# Reading a nanobody interface on an HNH endonuclease

The starting design is a nanobody (VHH) that sits against a helical stretch of an HNH endonuclease, touching it with all three CDRs. Every structure and outcome here comes from prediction, with no binding measured.

Target sequence: MDKPHNGGKWTPARFHSFIKSALRRASMRWPPKHEVKKAARVERGKYLCNGCGEIVPASIKKDGKRKSNVHVDHVVPVIDPAKGFVSWDDTIERMFCEAGDLQVLCTACHAEVTAEERLIAKERKQLEKNNNDRSL

Starting nanobody: QVQLVESGGGLVRPGGSLRLSCAASGSSIRTYFLGWYRQAPGKQRELVARITPYGKAKYADSVKGRFTISRDNAKNAVYLQMNSLKPEDTAVYYCNAVNIYNLNDDYWGQGTQVTVSS

Backbone model:
């Protein structure tokens, strides 16, 4: 396994993940995310979910704890699940997109969208692994 | 544990219709992606249609406009309505269920043969 980073200690994948995490933390303060969440509020404690179309409570009880039921989601995924990582410029443009490419989802709808993206990515990674094994 | 059993396959003439059914047992499929895959002899298994828990459907280009996937959570079942069938639709059709909360929680039926021939 090649470890070209951090004095020979890190793989390219670990280095990539380190940088992506920093960008993710910065995106939490991205003003369009706050504007989209504010625009989805119909009254105190109630939001319009853009997935199911229902007015949903701002929090729900899950596993004995109260958790947010409102998630700001990228309509166009930050990493295209069918292609994987393309470039940092593409990732940054998608991650820091404008309000028109953001949506508010309840926890159930967010879980469905996330699971579908993960399933597509899982299928892509399996195909890539099969092609690499065939090439060796 | 989820068990899936397909039915409704058979021999049909070109231009005909069939309706495939898949009955699930053991656990509720309410939180599952449900799908139909097919495999023709000598070919890789391919996705035909998938439907989300909330009822959003996606189709392979080769079947779009001809096939309709639907689910009935109360009956714990998924269906594939196949219209305007062509000889290239000949394959074994498999029902698939994948839990959206655990993608390793993934189940397959034994398959049902669909043959489109004169």
């Amino acid at each position: 396994m090649d470890k070209p980073h951090n004095g020979g200690k890190w793989t390219p994948a670990r280095f990539h993940s380190f940088i992506k995490s920093a960008l993710r933390r910065a995106s939490m303060r991205w003003p369009p995310k706050h504007e989209v969440k504010k625009a989805a509020r119909v009254e105190r404690g109630k939001y319009l979910c853009n997935g199911c179309g229902e007015i949903v409570p701002a929090s729900i009880k899950k596993d004995g704890k109260r958790k947010s039921n409102v998630h700001v989601d990228h309509v166009v995924p930050v990493i295209d699940p069918a292609k994987g990582f393309v470039s940092w410029d593409d990732t940054i443009e998608r991650m820091f997109c404008e309000a028109g490419d953001l949506q508010v989802l309840c926890t159930a709808c967010h879980a469905e969208v996330t699971a579908e993206e993960r399933l597509i990515a899982k299928e892509r990674k399996q195909l890539e692994k099969n092609n690499n094994d065939r090439s060796l | 544990q989820v068990q899936l059993v397909e039915s409704g396959g058979g021999l049909v003439r070109p231009g005909g219709s069939l309706r495939l059914s898949c009955a699930a047992s053991g656990s509720s499929i309410r939180t599952y992606f449900l799908g139909w895959y097919r495999q023709a002899p000598g070919k890789q298994r391919e996705l035909v249609a998938r439907i989300t828990p909330y009822g959003k459907a996606k189709y392979a280009d080769s079947v779009k406009g001809r096939f309709t996937i639907s689910r009935d959570n109360a009956k714990n079942a998924v269906y594939l309505q196949m219209n305007s069938l062509k000889p290239e639709d000949t394959a074994v059709y498999y029902c698939n269920a994948v839990n959206i909360y655990n993608l390793n929680d993934d189940y397959w039926g034994q398959g049902t043969q669909v043959t489109v021939s004169s």

Numbering runs sequentially along each chain and follows no antibody scheme. In CDR1, Phe33 rests on the target's Ala115, Glu116 and Leu119. In CDR2, Thr52, Pro53 and Tyr54 gather around target Glu112, while Arg50 and Lys58 form salt bridges with target Glu123 and Glu116, respectively. CDR3 runs alongside, reaching from target Ala111 to Lys122.

Each variant is compared with the parent sequence, meaning the best design up to that point.

## Around the target's Leu119

The Arg50Asp form of the binder is predicted to grip the target less tightly. Arg50 lies against target Leu119 and pairs with Glu123. Aspartate is much shorter and brings a negative charge toward an acidic surface, which probably explains the loss. The variant cannot be placed reliably, so its contacts are unknown.

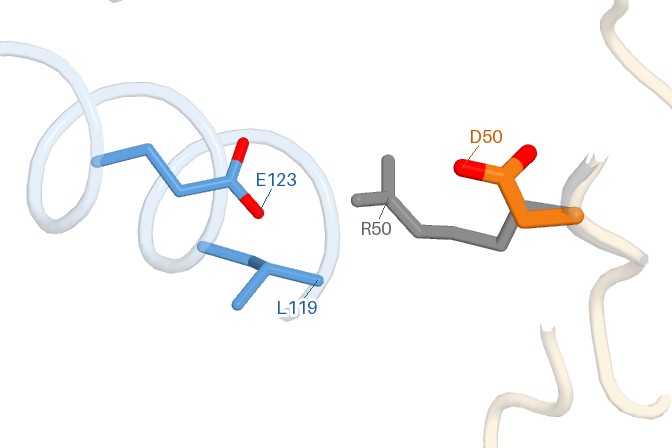
Arg50Asp laid onto the parent's pose near target Leu119 and Glu123, with the old side chain gray, the new one orange and target residues blue. The close-ups each come from a single predicted structure, whose polar contacts are dashed; the discussion ignores those that don't recur across predictions.

Introduced into the binder, Phe33Gly lowers the predicted affinity. The phenyl ring covers target Ala115, Glu116 and Leu119, and glycine has no side chain to do that job. No dependable pose emerges, which suggests that this nonpolar cover helps seat the nanobody.

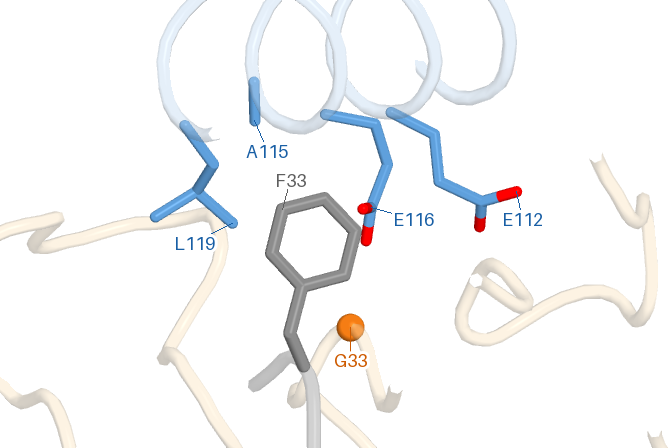
Phe33Gly beside target Glu112, Ala115, Glu116 and Leu119.

On this prediction, Phe33Met + Arg50His would make binding weaker. Methionine is hydrophobic but lacks the flat ring that lies on the helix. Histidine is shorter than arginine and mostly neutral, a poor partner for target Glu123. The pose becomes uncertain, and either change could be responsible.

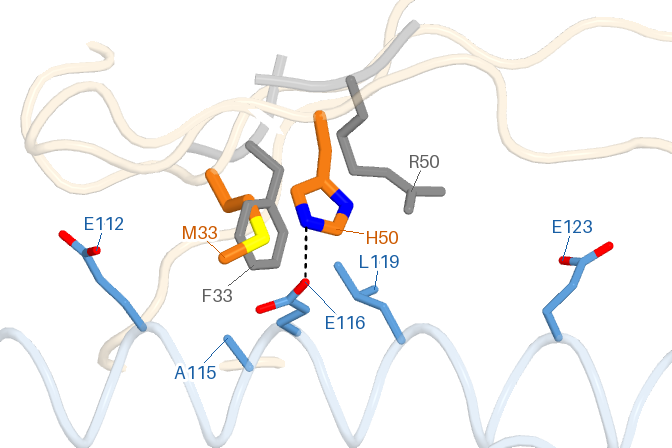
Phe33Met + Arg50His with target Glu112, Ala115, Glu116, Leu119 and Glu123.

After Arg50Ser + Pro53His, the binder is expected to lose affinity relative to the parent sequence. Serine cannot reproduce the salt bridge to target Glu123, and histidine replaces a compact, rigid proline lying against target Glu112. Without a settled pose, I can't divide the loss between them.

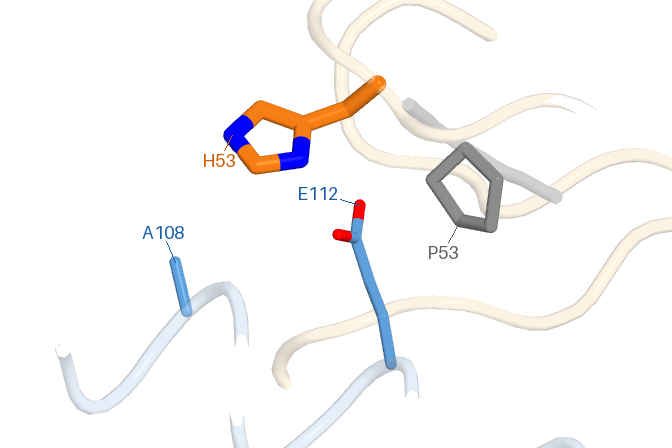
Pro53His near target Ala108 and Glu112.

For Arg50Lys + Leu103Pro, predicted binding moves downward, and the docking is again unresolved. Lysine keeps the charge at position 50, though not arginine's broad hydrogen-bonding head. Leu103 nestles against target Arg118 and Leu119 and makes a backbone hydrogen bond to Lys122, an arrangement proline could distort. This pair therefore doesn't tell us whether lysine alone would do.

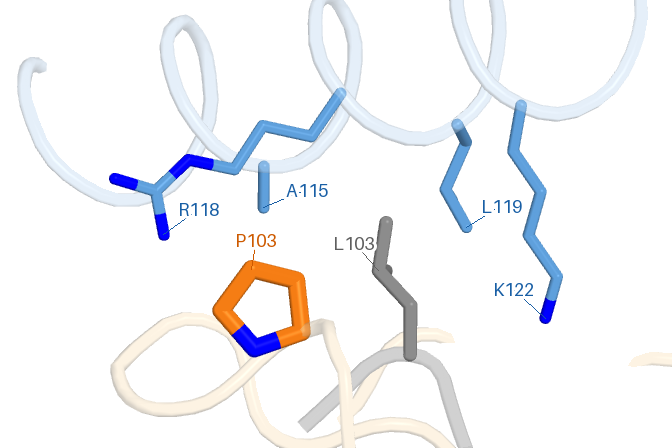
Leu103Pro with target Ala115, Arg118, Leu119 and Lys122.

Against the target, the Phe33His form is modelled to perform worse than the parent sequence, with no clear binding position. Histidine keeps a ring, but a smaller and more polar one. Taken with the glycine result, this suggests that the patch around target Ala115 and Leu119 favors a broad, nonpolar face.

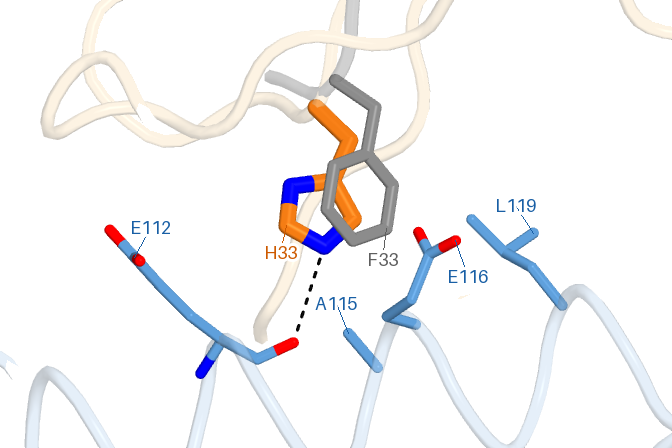
Phe33His alongside target Glu112, Ala115, Glu116 and Leu119.

## The acidic face of the helix and its neighbors

The Thr52Phe form is predicted to hold the target more tightly. Threonine touches target Glu112 and hydrogen-bonds to it. Phenylalanine gives up that bond but spreads across both Glu112 and Glu116. Glutamate has a nonpolar stem beneath its charged tip, and covering those stems may be worth more than the lost bond.

Elsewhere, the binder's Arg50 gains a salt bridge to target Glu116, while its Tyr101 loses touch with target Ala111. Thr52Phe joins the parent sequence.

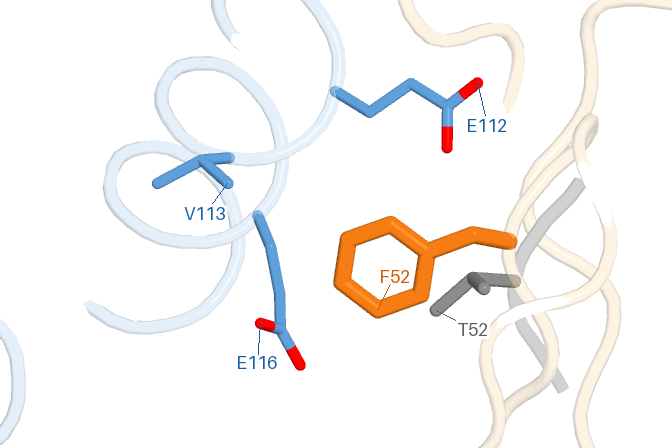
Thr52Phe with target Glu112, Val113 and Glu116.

Introducing Arg50Leu + Pro53Val sharply reduces the computed affinity. Arg50 now bridges both target Glu116 and Glu123, and leucine can pair with neither. Valine also removes proline's backbone constraint next to target Glu112. No reliable pose remains; the lost charge is a plausible cause, but it isn't tested separately here.

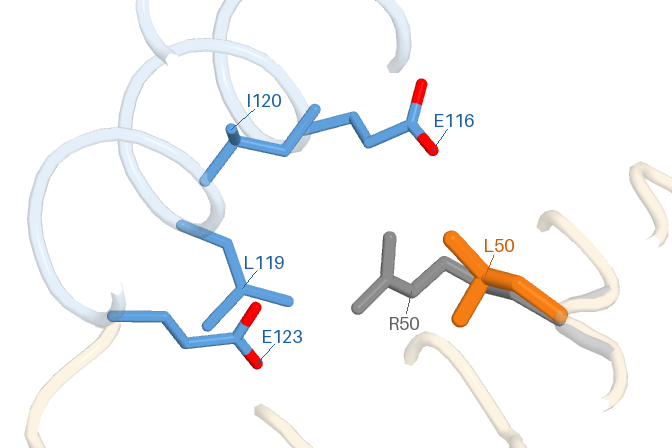
Arg50Leu laid onto the parent's pose, with target Glu116, Leu119, Ile120 and Glu123.

By the same modelling, Phe52Tyr + Leu103Phe would make binding much weaker. Tyrosine adds a hydroxyl to the ring covering target Glu112 and Glu116, while phenylalanine puts a larger, stiffer group where leucine meets target Arg118 and Leu119. Both look conservative, yet the complex no longer resolves convincingly. Crowding at either site is possible.

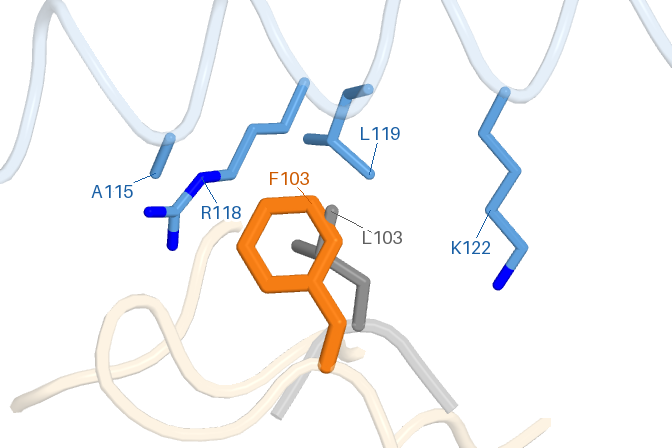
Leu103Phe near target Ala115, Arg118, Leu119 and Lys122.

After Pro53Phe + Asp106Asn, the binder shows a predicted drop in affinity and no trustworthy pose. The change at 53 adds bulk against target Glu112. The binder's Asp106 only grazes target Lys122, although neutralizing it could remove some electrostatic attraction. I suspect the proline change more, but the pair can't establish that.

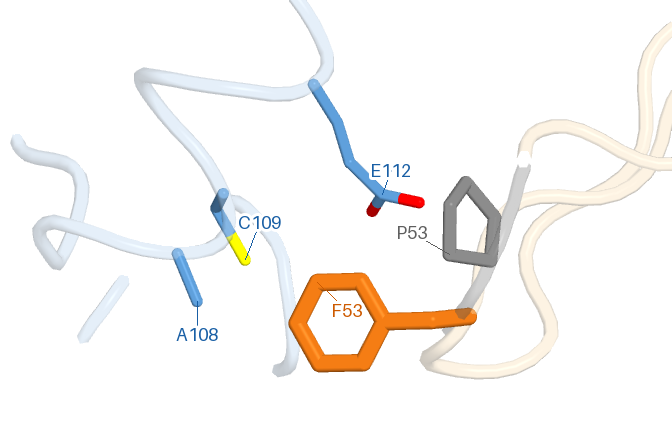
Pro53Phe with target Ala108, Cys109 and Glu112.

## The CDR2 tip and the CDR3 flank

With Lys56Met, predicted binding heads upward. Neither lysine nor methionine makes a steady target contact here, so direct contacts don't explain the gain. Nearby, the binder's Phe52 picks up target Val113 and its Tyr54 reaches target Gly51, which may mean that CDR2 settles a little differently. Met56 is carried forward.

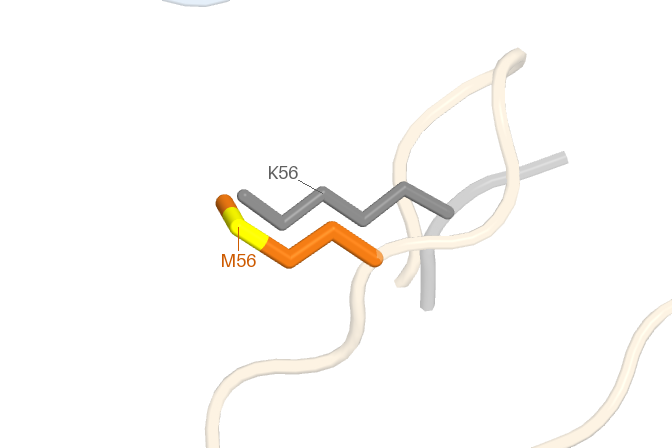
Lys56Met, with no target residue near enough to be drawn.

Against this target, the Leu103Lys form is expected to perform far worse than the parent sequence. Leucine provides a nonpolar contact with target Arg118 and Leu119, whereas lysine would bring a positive charge close to Arg118 and Lys122. The variant has no credible pose. Repulsion may contribute, and the proline and phenylalanine pairs are also consistent with a need for leucine's shape.

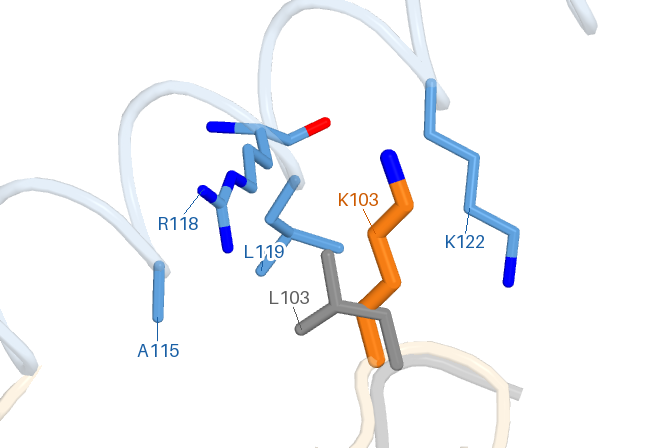
Leu103Lys laid onto the parent's pose beside target Ala115, Arg118, Leu119 and Lys122.

The Tyr54Arg + Ile100Ser form grips the target more tightly in the prediction. Tyr54 touches target Gly51, Cys109 and Glu112. Arginine keeps the latter two, along with the backbone hydrogen bond to Glu112, and trades Gly51 for target Cys52 and Ala108. Its length may help it span the helix and adjacent loop, though it forms no salt bridge.

Meanwhile, Ser100 gives up isoleucine's contact with target Glu112 and only brushes Ala115, and the binder's Met56 now rests on target Gly51 and Val113. Neither change can claim the gain alone, and both enter the parent sequence.

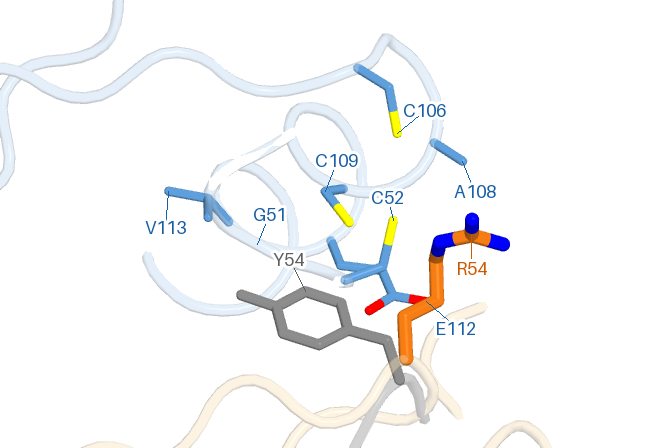
Tyr54Arg among target Gly51, Cys52, Cys106, Ala108, Cys109, Glu112 and Val113.

Introduced into this parent, Phe52Asn severely compromises the predicted affinity. The ring now spans target Glu112, Val113 and Glu116, and with asparagine the binder finds no convincing seat. A small polar side chain presumably cannot replace that coverage, in keeping with phenylalanine's advantage over threonine.

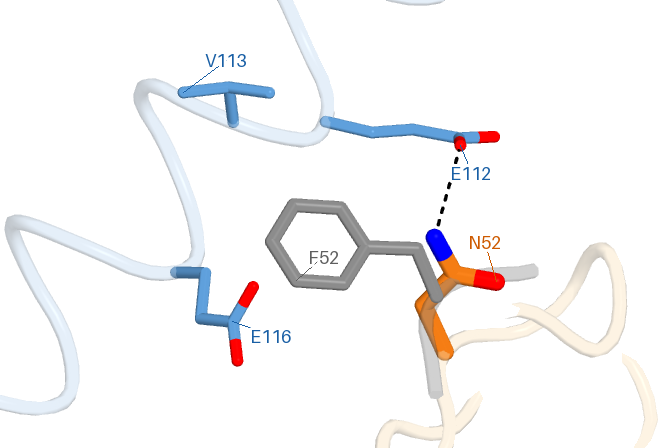
Phe52Asn next to target Glu112, Val113 and Glu116.

On this prediction, Lys58Arg + Asn104Asp would leave binding about the same. Arg58 keeps the salt bridge to target Glu116 but loses lysine's packing against it. Asp104 turns a hydrogen bond with target Lys122 into a salt bridge. The changes may each be neutral or may offset one another, and the parent sequence stays as it is.

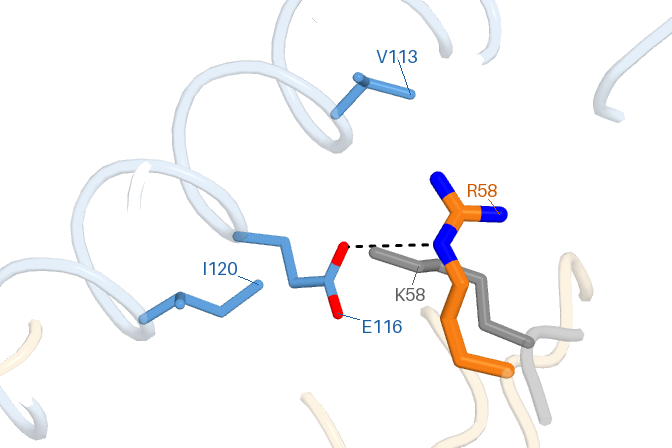
Lys58Arg with target Val113, Glu116 and Ile120.

After Pro53Tyr, the binder shows a large computed loss in affinity. Proline sits against target Glu112, and the tyrosine variant cannot be positioned with confidence. This single change shows the site is sensitive in its own right. Proline's compactness and its hold on the loop's shape could explain why histidine, valine and phenylalanine also appear only in losing variants.

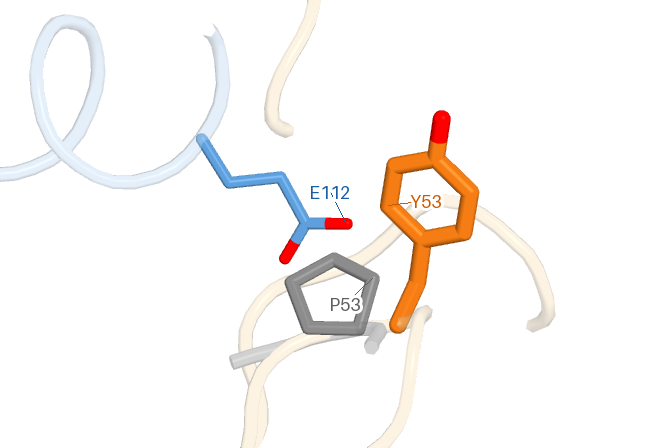
Pro53Tyr beside target Glu112.

## The whole interface

The best design carries Thr52Phe + Tyr54Arg + Lys56Met + Ile100Ser. It is predicted to bind far better than the starting nanobody, with moderate confidence in the modelled interface. That interface also includes the binder's framework Tyr37, hydrogen-bonded to target Glu123, and its Val98, resting on target Leu119.

Final sequence: QVQLVESGGGLVRPGGSLRLSCAASGSSIRTYFLGWYRQAPGKQRELVARIFPRGMAKYADSVKGRFTISRDNAKNAVYLQMNSLKPEDTAVYYCNAVNSYNLNDDYWGQGTQVTVSS

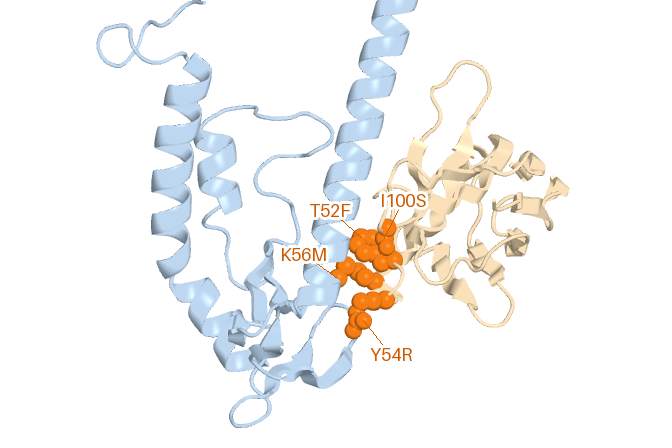
The final complex, with the target pale blue, the binder pale orange and side chains that differ from the start shown as orange spheres.

For this target, the predictions favor nonpolar cover over the helix from Glu112 to Glu116, flanked by complementary charges. On the binder, that means phenylalanine at 33 and 52, proline at 53, and arginine at 50 to reach target Glu116 and Glu123. Leucine at 103 suits the patch at target Arg118 and Leu119.

Toward the target's Gly51–Cys52 loop, the predictions favor Met56 and Arg54, the latter tested only with Ser100. Binder positions 58 and 104 appear more forgiving, provided they still complement target Glu116 and Lys122.

The predictions argue against small or polar replacements for either phenylalanine, an acidic residue at 50, a bulky ring at 53 and a positive charge at 103.